# Side-chain replacements in a nanobody against a phosphocarrier protein

The surface covered by this nanobody lay mostly across two helices of a bacterial phosphocarrier protein from the Terrabacteria group. One helix offered long polar side chains around a leucine, with a phenylalanine in the loop just beyond it. The other offered a flat stretch rich in alanine.

Target sequence: MEQCKYVITDELGIHARPAGQLVQLAGKFACELRLVNAQGEQCDLRQVFKVLSLGVRCGDQVTVVADGVDESAACAALQAFLRENL

Starting nanobody: QVQLVESGGGLVQAGGSLRLSCAASGFTNNILMVWWYRQAPGKEREWVAAILMVGDITWYADSVKGRFTISRDNAKNTVYLQMNSLKPEDTAVYYCNVLDQASPYYLLDYWGQGTQVTVSA

Computed backbone of the complex, before any changes:
């Protein structure tokens, strides 16, 4: 199991467009993927409506939790996406 | 026009080497990742190697780790798969897959047509 953290800088937080892209990227990996908000609530990172329901805002720290054979690749890719887009 | 052209496949004896190329054209600098997949007859397509363009971070399937190396040449917008110590079980069609972030709305997923690698005993 691997975790990576990122503080969201986008003024709109995790809104519909980057949420959709994030879920598309998550779909390329075989491992289990969860997104955890600043309050400790979590969701399956493959379900866009649940990602949006976490209510992640600008300034919130999020945690990506990856567990499986490709967990290191998934965490690295998802963290890079967050840095470039959110 | 966006194009992916795979090349470098062929017939090789076990223990030999091949270098596959995936030449990408028409992309606008937003390639996020490139994968190499392979599909043997009667099997599902499987992931082999990947490179994350930010930082040139690479990952390999356990079956090829230590034998295959993924790399890139930004000047030519080309990704390579160096395959050493080839085994008959590496026989498959090898596909290049590009995940491109050319749009703020979604990621674009491009596949090449594949190149055949055949490893004889």
């Amino acid at each position: 199991m691997e975790q990576c953290k990122y503080v969201i800088t986008d003024e709109l937080g995790i809104h519909a467009r980057p949420a959709g892209q994030l879920v598309q990227l998550a779909g390329k990996f075989a491992c289990e993927l969860r997104l955890v908000n600043a309050q400790g609530e979590q969701c399956d990172l493959r379900q866009v409506f649940k990602v949006l329901s976490l209510g992640v805002r600008c300034g919130d720290q999020v945690t990506v939790v990856a567990d499986g054979v490709d967990e290191s690749a998934a965490c690295a890719a998802l963290q890079a996406f967050l840095r470039e887009n959110l | 026009q966006v194009q992916l052209v795979e090349s470098g496949g062929g017939l090789v004896q076990a223990g030999g080497s091949l270098r596959l190329s995936c030449a990408a054209s028409g992309f606008t600098n937003n390639i996020l990742m490139v994968w190499w997949y392979r599909q043997a007859p009667g099997k599902e397509r499987e992931w082999v190697a990947a490179i994350l363009m930010v930082g040139d971070i690479t990952w390999y399937a356990d079956s090829v780790k230590g034998r295959f190396t993924i790399s890139r040449d930004n000047a030519k917008n080309t990704v390579y798969l160096q395959m050493n110590s080839l085994k008959p079980e590496d026989t498959a069609v090898y596909y290049c897959n590009v995940l491109d972030q050319a749009s703020p709305y979604y990621l674009l997923d491009y596949w090449g047509q594949g190149t055949q690698v055949t490893v004889s005993a």

Residues are numbered sequentially along each chain, not by an antibody scheme. All structures and effects on binding were computed, and none was measured.

At the start, the binder's CDR1 lay against target Leu25, Lys28, Phe29 and Ala77, while CDR2 covered the stretch from Ser72 to Ala80. CDR3 reached target Arg17, Gln21, Gln24, Leu25, Lys28 and Asn85. Each variant was made from the running best and compared with it, and every replacement was in the binder.

## 1. Asn97Asp

Asn97, in CDR3, formed a hydrogen bond with target Lys28. Changing it to aspartate gave a large predicted loss, and the variant could not be placed reliably on the target. A carboxylate beside a lysine looks attractive, but binder Asp109 already formed a salt bridge with Lys28, and a second negative charge may have been hard to accommodate.

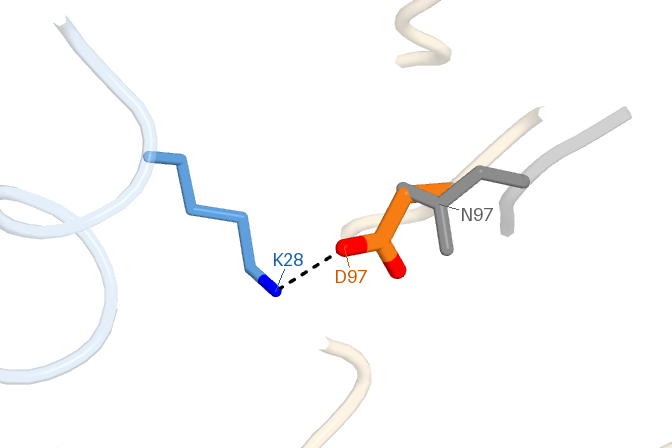
Asn97Asp near target Lys28, with the old side chain gray, the new one orange and target residues blue. Throughout, dashed lines are the polar contacts of just the one model drawn; some don't hold up in repeat predictions, and the text doesn't count them.

## 2. Tyr106Trp

Tyr106, also in CDR3, only grazed target Gln21 and Gln24. With tryptophan there, the modelled interface deteriorated sharply and no dependable binding arrangement emerged. The larger ring may have disturbed a loop whose neighboring residues made direct contacts.

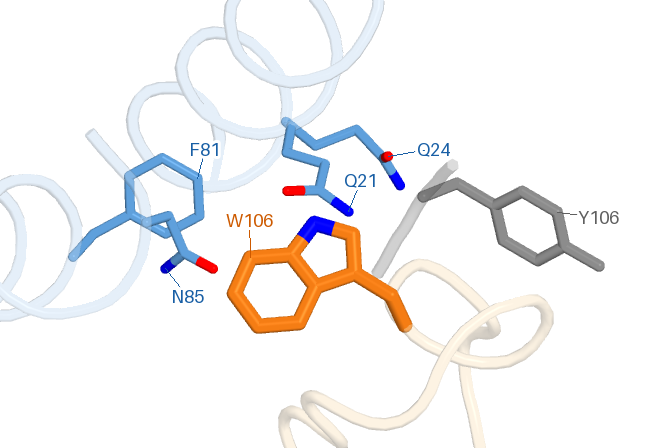
Tyr106Trp laid onto the earlier pose, with target Gln21, Gln24, Phe81 and Asn85.

## 3. Trp59Leu

Trp59 of CDR2 rested on target Ser72, Ala73 and Ala76. Leucine was expected to hurt binding, and the position of the binder became uncertain. Such small target residues leave a shallow surface, which a broad, flat indole probably covered better than a short, branched side chain could.

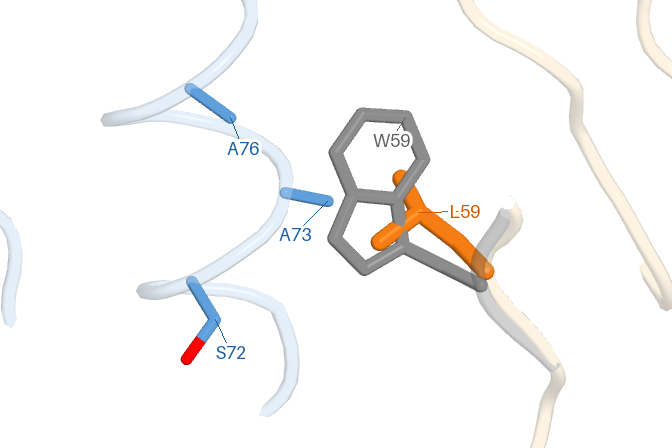
Pose of the earlier design with Trp59Leu overlaid, beside target Ser72, Ala73 and Ala76.

## 4. Pro104Leu

Pro104 in CDR3 made a hydrogen bond to target Gln21 through its backbone. The leucine variant suffered a large predicted loss and lacked a trustworthy pose. Leucine has the same backbone carbonyl, so the likelier cost was losing the proline ring, which may have held the loop in a shape that presented it.

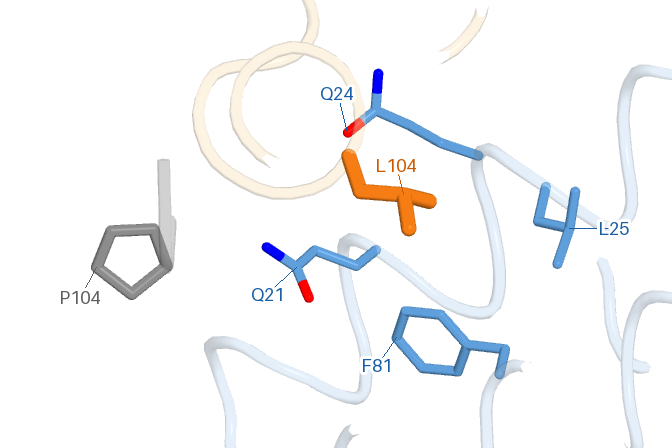
Pro104Leu superimposed on the earlier pose, with target Gln21, Gln24, Leu25 and Phe81.

## 5. Tyr105Arg

The ring of Tyr105, in CDR3, lay against target Arg17. Arginine in its place produced a predicted loss, with no well-defined complex. Putting a positive charge next to the target's own arginine, while removing an aromatic face, was a plausible cause.

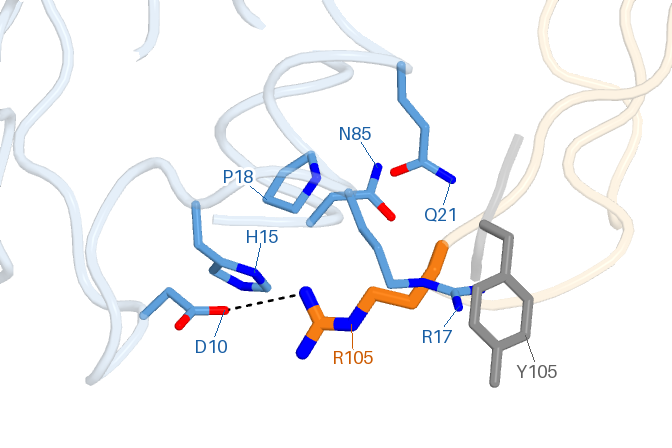
Tyr105Arg among target Asp10, His15, Arg17, Pro18, Gln21 and Asn85.

## 6. Tyr105Phe

The same tyrosine beside target Arg17 was changed to phenylalanine. Predicted binding was essentially unchanged, so the starting design remained the running best. Phe105 still met Arg17, suggesting that the hydroxyl was dispensable. Elsewhere, binder Trp59 picked up a contact with target Ala77 as Leu52 gave one up.

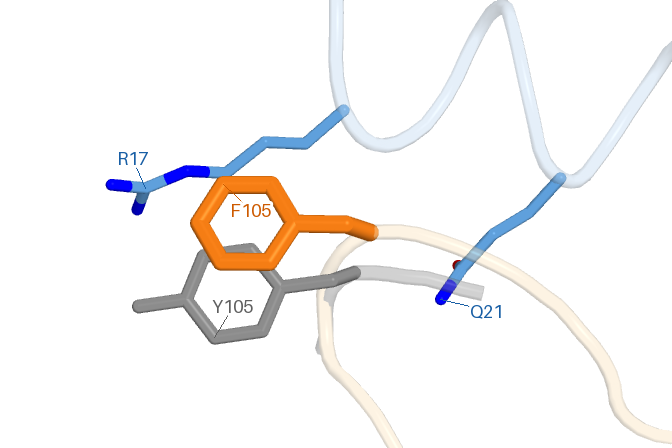
Tyr105Phe with target Arg17 and Gln21.

## 7. Met53Ala

Met53, in CDR2, had no persistent contact with the target. Trimming it to alanine brought a large predicted gain, and this variant became the running best.

Ala53 made no lasting contact either, but other binder residues did: Leu52 reached target Ala76, Trp59 formed a hydrogen bond with Ser72, and Leu99 met Leu25. The effect therefore appeared indirect. Removing a long side chain may have let CDR2 settle more closely on the helix.

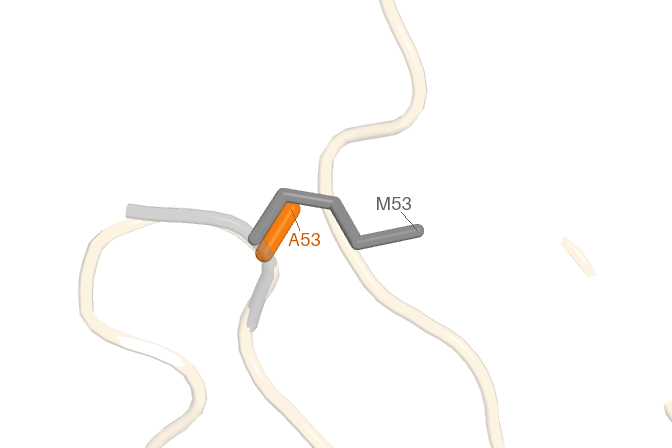
Met53Ala, with no target residue near enough to be drawn.

## 8. Leu32Phe

Leu32 of CDR1 had touched target Leu25 in the starting design but had no steady partner in the running best. The modelled interface improved with phenylalanine, which was carried forward alongside Ala53.

The new ring nestled against target Leu25, Ala77, Ala80 and Phe81, apparently filling a hydrophobic hollow between the helices that leucine had left partly empty. Binder Leu52 also gained contact with Ala80, and Gln101 a hydrogen bond to Glu84. Leu99 let go of target Leu25, and Tyr105 of Arg17.

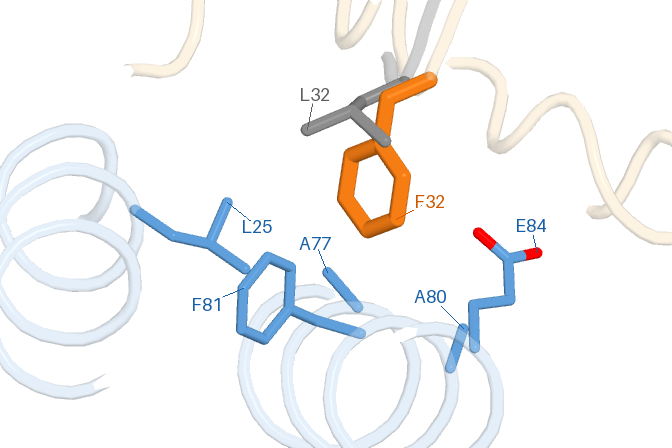
Leu32Phe with target Leu25, Ala77, Ala80, Phe81 and Glu84.

## 9. Tyr106Gly

Tyr106 still only brushed target Gln21 and Gln24. Removing its side chain was expected to hurt binding.

Gly106 stayed marginally in touch with Gln21, and binder Tyr105 returned to Arg17. However, the hydrogen bonds from Gln101 to target Glu84 and from the Pro104 backbone to Arg17 disappeared, as did the side-chain contact of Leu107 with Gln24. Since tryptophan had also fared poorly, tyrosine seemed to be the right size to support the loop.

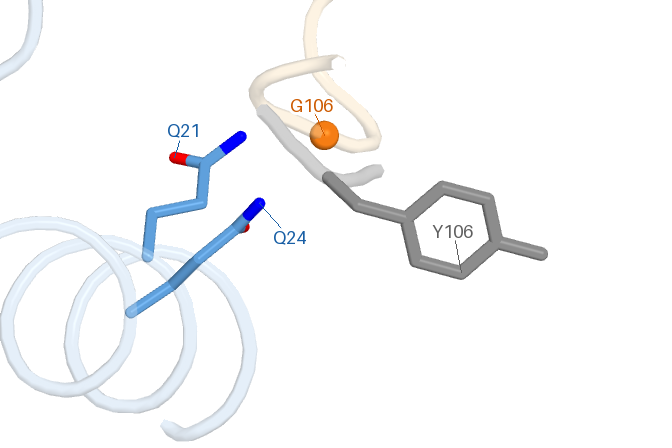
Tyr106Gly beside target Gln21 and Gln24.

## 10. Phe32His

Phe32 occupied the hollow formed by target Leu25, Ala77, Ala80 and Phe81. Histidine caused a large predicted loss and left the binder without a credible placement. Its smaller, polar ring would probably be costly to bury among side chains that offer no hydrogen-bonding partner.

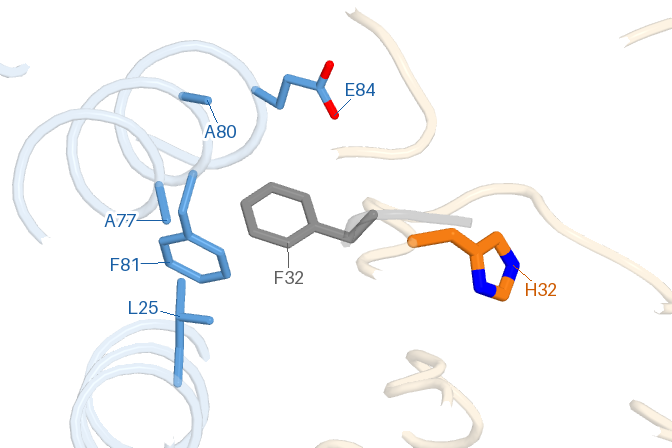
Phe32His with target Leu25, Ala77, Ala80, Phe81 and Glu84.

## 11. Phe32Trp

Tryptophan was next substituted for Phe32 in the same hydrophobic hollow. The modelled interface deteriorated greatly.

Trp32 kept target Leu25, Ala80 and Phe81 but not Ala77. Binder Leu52 came away from Ala76 and Ala77, and Met33 shifted from Phe29 to Ala77. New contacts from Gln101 to Gln21 and Tyr105 to Arg17 did not compensate. The indole was probably too large and displaced its neighbors.

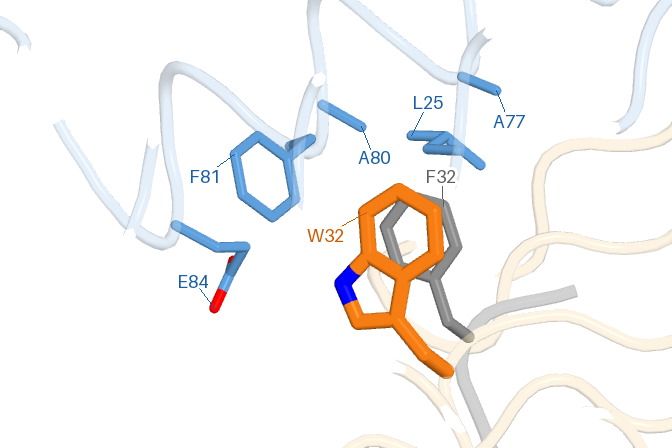
Phe32Trp with target Leu25, Ala77, Ala80, Phe81 and Glu84.

## 12. Leu52Ile

Leu52 in CDR2 lay across target Ala76, Ala77 and Ala80. Its isomer isoleucine gave a large predicted loss.

Ile52 no longer reached Ala76, binder Phe32 lost Ala77, and the hydrogen bonds from Trp59 to Ser72 and Gln101 to Glu84 were gone. Met33 gained Ala77 and Val54 gained Glu84. Branching nearer the backbone may have changed how CDR2 sat on the helix.

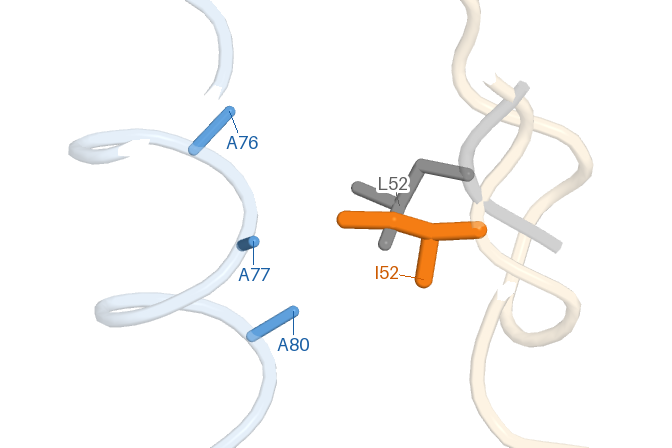
Leu52Ile over target Ala76, Ala77 and Ala80.

## 13. Leu52Phe

Leu52, on the same alanine patch, was changed to phenylalanine. This too was expected to hurt badly.

Phe52 touched the same alanines, yet binder Phe32 lost Ala77, Met33 moved from Phe29 to Ala77, and Gln101 lost its bond to Glu84. Binder Trp47 met Ala73 and Leu99 met Lys28. Together with isoleucine, this suggested that hydrophobicity alone was insufficient, and that leucine's shape let the surrounding residues fit.

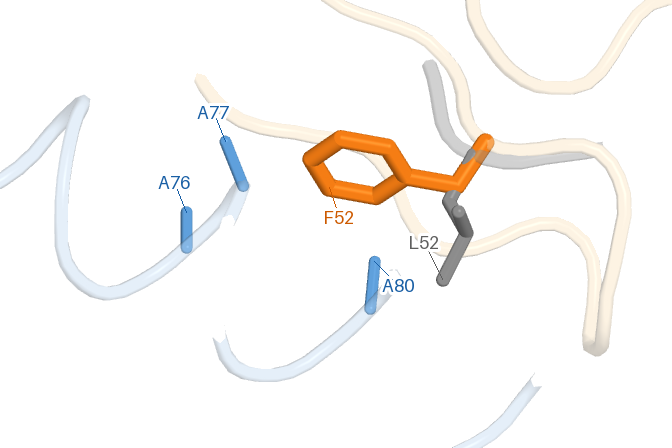
Leu52Phe over target Ala76, Ala77 and Ala80, with the old binder laid onto the new pose.

## 14. Tyr105Phe

This replacement was repeated on the running best, where Tyr105 now made only glancing contact with target Arg17 and Gln21. Again the prediction hardly moved, and tyrosine was retained. Phe105 sat just as loosely, consistent with a minor role for the hydroxyl, while binder Trp47 gained a contact with target Asp70.

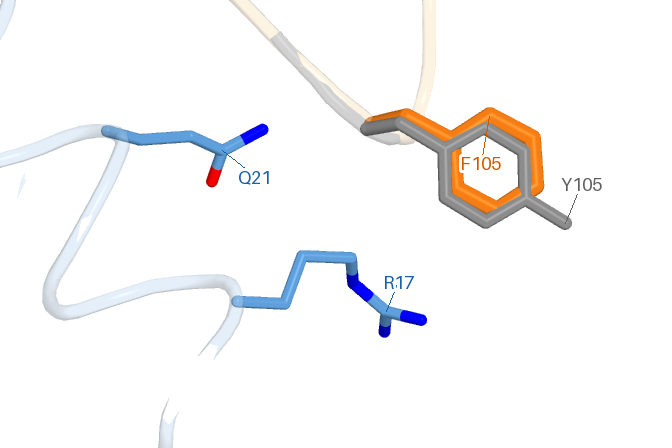
Tyr105Phe near target Arg17 and Gln21.

## 15. Thr28Leu + Gly55Asn

Neither binder Thr28 in CDR1 nor Gly55 in CDR2 had a stable contact with the target. Replacing both yielded a predicted gain, and the pair joined Phe32 and Ala53 in the running best.

The new residues made no steady contacts either, and the only addition was binder Met33 against target Ala77. The contacts did little to explain the gain, and neither replacement could be credited alone.

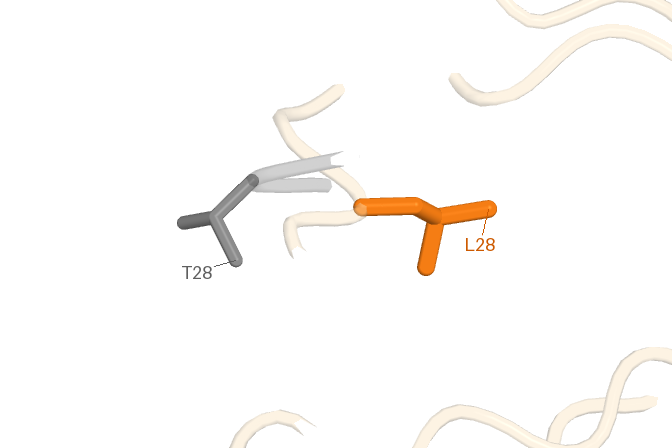
Thr28Leu, with the old binder laid onto the new pose and no target residue close enough to draw.

## 16. Leu99Trp

Leu99 of CDR3 sat at the edge of contact with target Leu25 and Lys28. Tryptophan led to a steep predicted loss, and no convincing complex was obtained. A light contact evidently need not mean spare room: the indole may have crowded the binder residues already gathered around Leu25 and Lys28.

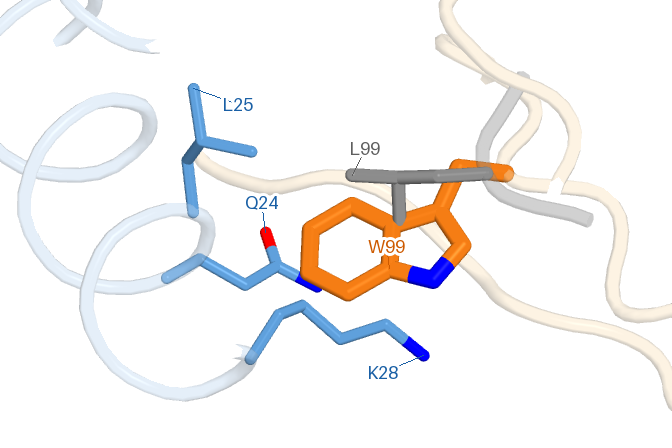
Leu99Trp with target Gln24, Leu25 and Lys28.

## 17. Asn97Leu + Tyr106Phe

Asn97 was hydrogen-bonded to target Lys28, while Tyr106 skimmed Gln21 and Gln24. With both replaced, the modelled interface deteriorated markedly.

Leu97 only grazed Lys28, and Phe106 only Gln21. Binder Leu107 moved from Leu25 to Phe81, and the Trp59 and Gln101 bonds to Ser72 and Glu84 were lost. Binder Tyr37 gained a hydrogen bond to the Lys28 backbone, and Tyr105 met Arg17. Leucine's inability to bond with the lysine plausibly contributed, but the two replacements could not be separated.

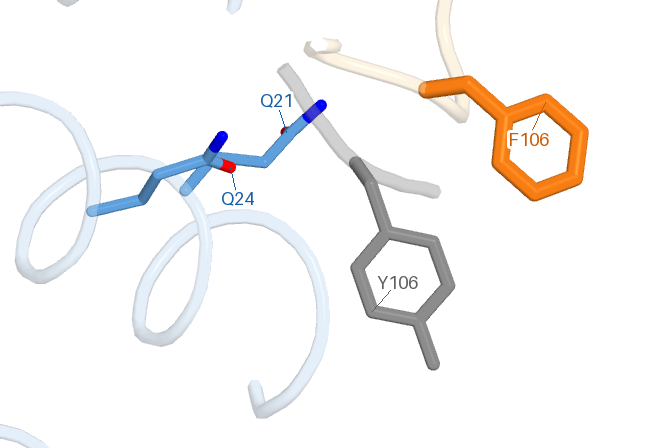
Tyr106Phe beside target Gln21 and Gln24.

## 18. Asn97His

Asn97, the hydrogen-bond partner of target Lys28, was changed on its own to histidine. The result was a predicted loss.

His97 made only slight contact with Lys28. The bonds from binder Trp59 to Ser72 and Gln101 to Glu84 again vanished, while Tyr105 regained Arg17. Across the replacements tried here, a compact, neutral amide seemed best suited to meeting the lysine.

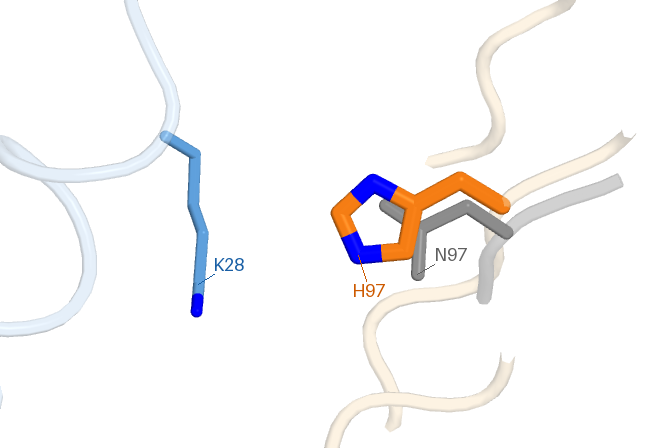
Asn97His next to target Lys28.

## The final design and what this target favors

The best design overall came from variant 15 and carried Thr28Leu + Leu32Phe + Met53Ala + Gly55Asn. It showed a large predicted gain over the start, with a confidently modelled interface.

Final nanobody: QVQLVESGGGLVQAGGSLRLSCAASGFLNNIFMVWWYRQAPGKEREWVAAILAVNDITWYADSVKGRFTISRDNAKNTVYLQMNSLKPEDTAVYYCNVLDQASPYYLLDYWGQGTQVTVSA

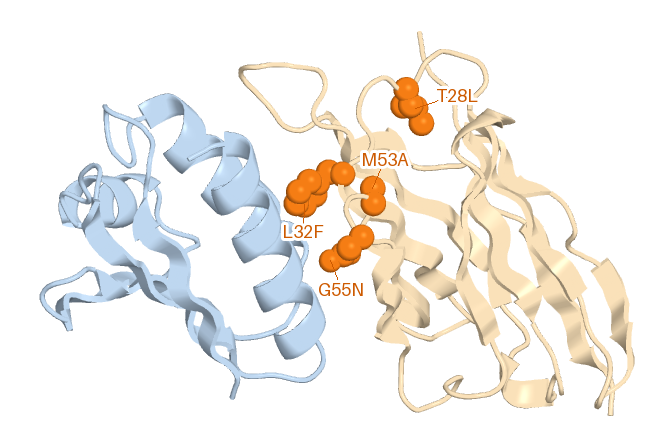
The final complex, with the target pale blue, the binder pale orange and side chains that differ from the start as orange spheres.

The predictions favored closely fitted hydrophobic side chains at the center. Phenylalanine at binder position 32 suited the hollow of target Leu25, Ala77, Ala80 and Phe81. Leucine at 52 suited the alanine patch, and tryptophan at 59 covered Ser72, Ala73 and Ala76. Binder Met33 and Trp35, never varied, covered target Phe29.

Around this core, the models favored neutral Asn97 alongside charged Asp109 at target Lys28. In CDR3, Gln101 bonded to target Glu84 and Asn85, the Pro104 backbone to Arg17 and Gln21, and Leu107 lay along Gln21, Gln24 and Leu25. Tyrosine was preferred at 106, while 105 accepted either tyrosine or phenylalanine. Away from direct contact, alanine was favored over methionine at 53, as was the pair Leu28 and Asn55.

The predictions argued against tryptophan at binder positions 32, 99 and 106, histidine at 32, and isoleucine or phenylalanine at 52. They also disfavored shrinking Trp59, adding a second acid near target Lys28 or a positive charge near Arg17, and putting leucine at 104 or glycine at 106, where the original residues probably held CDR3 in shape.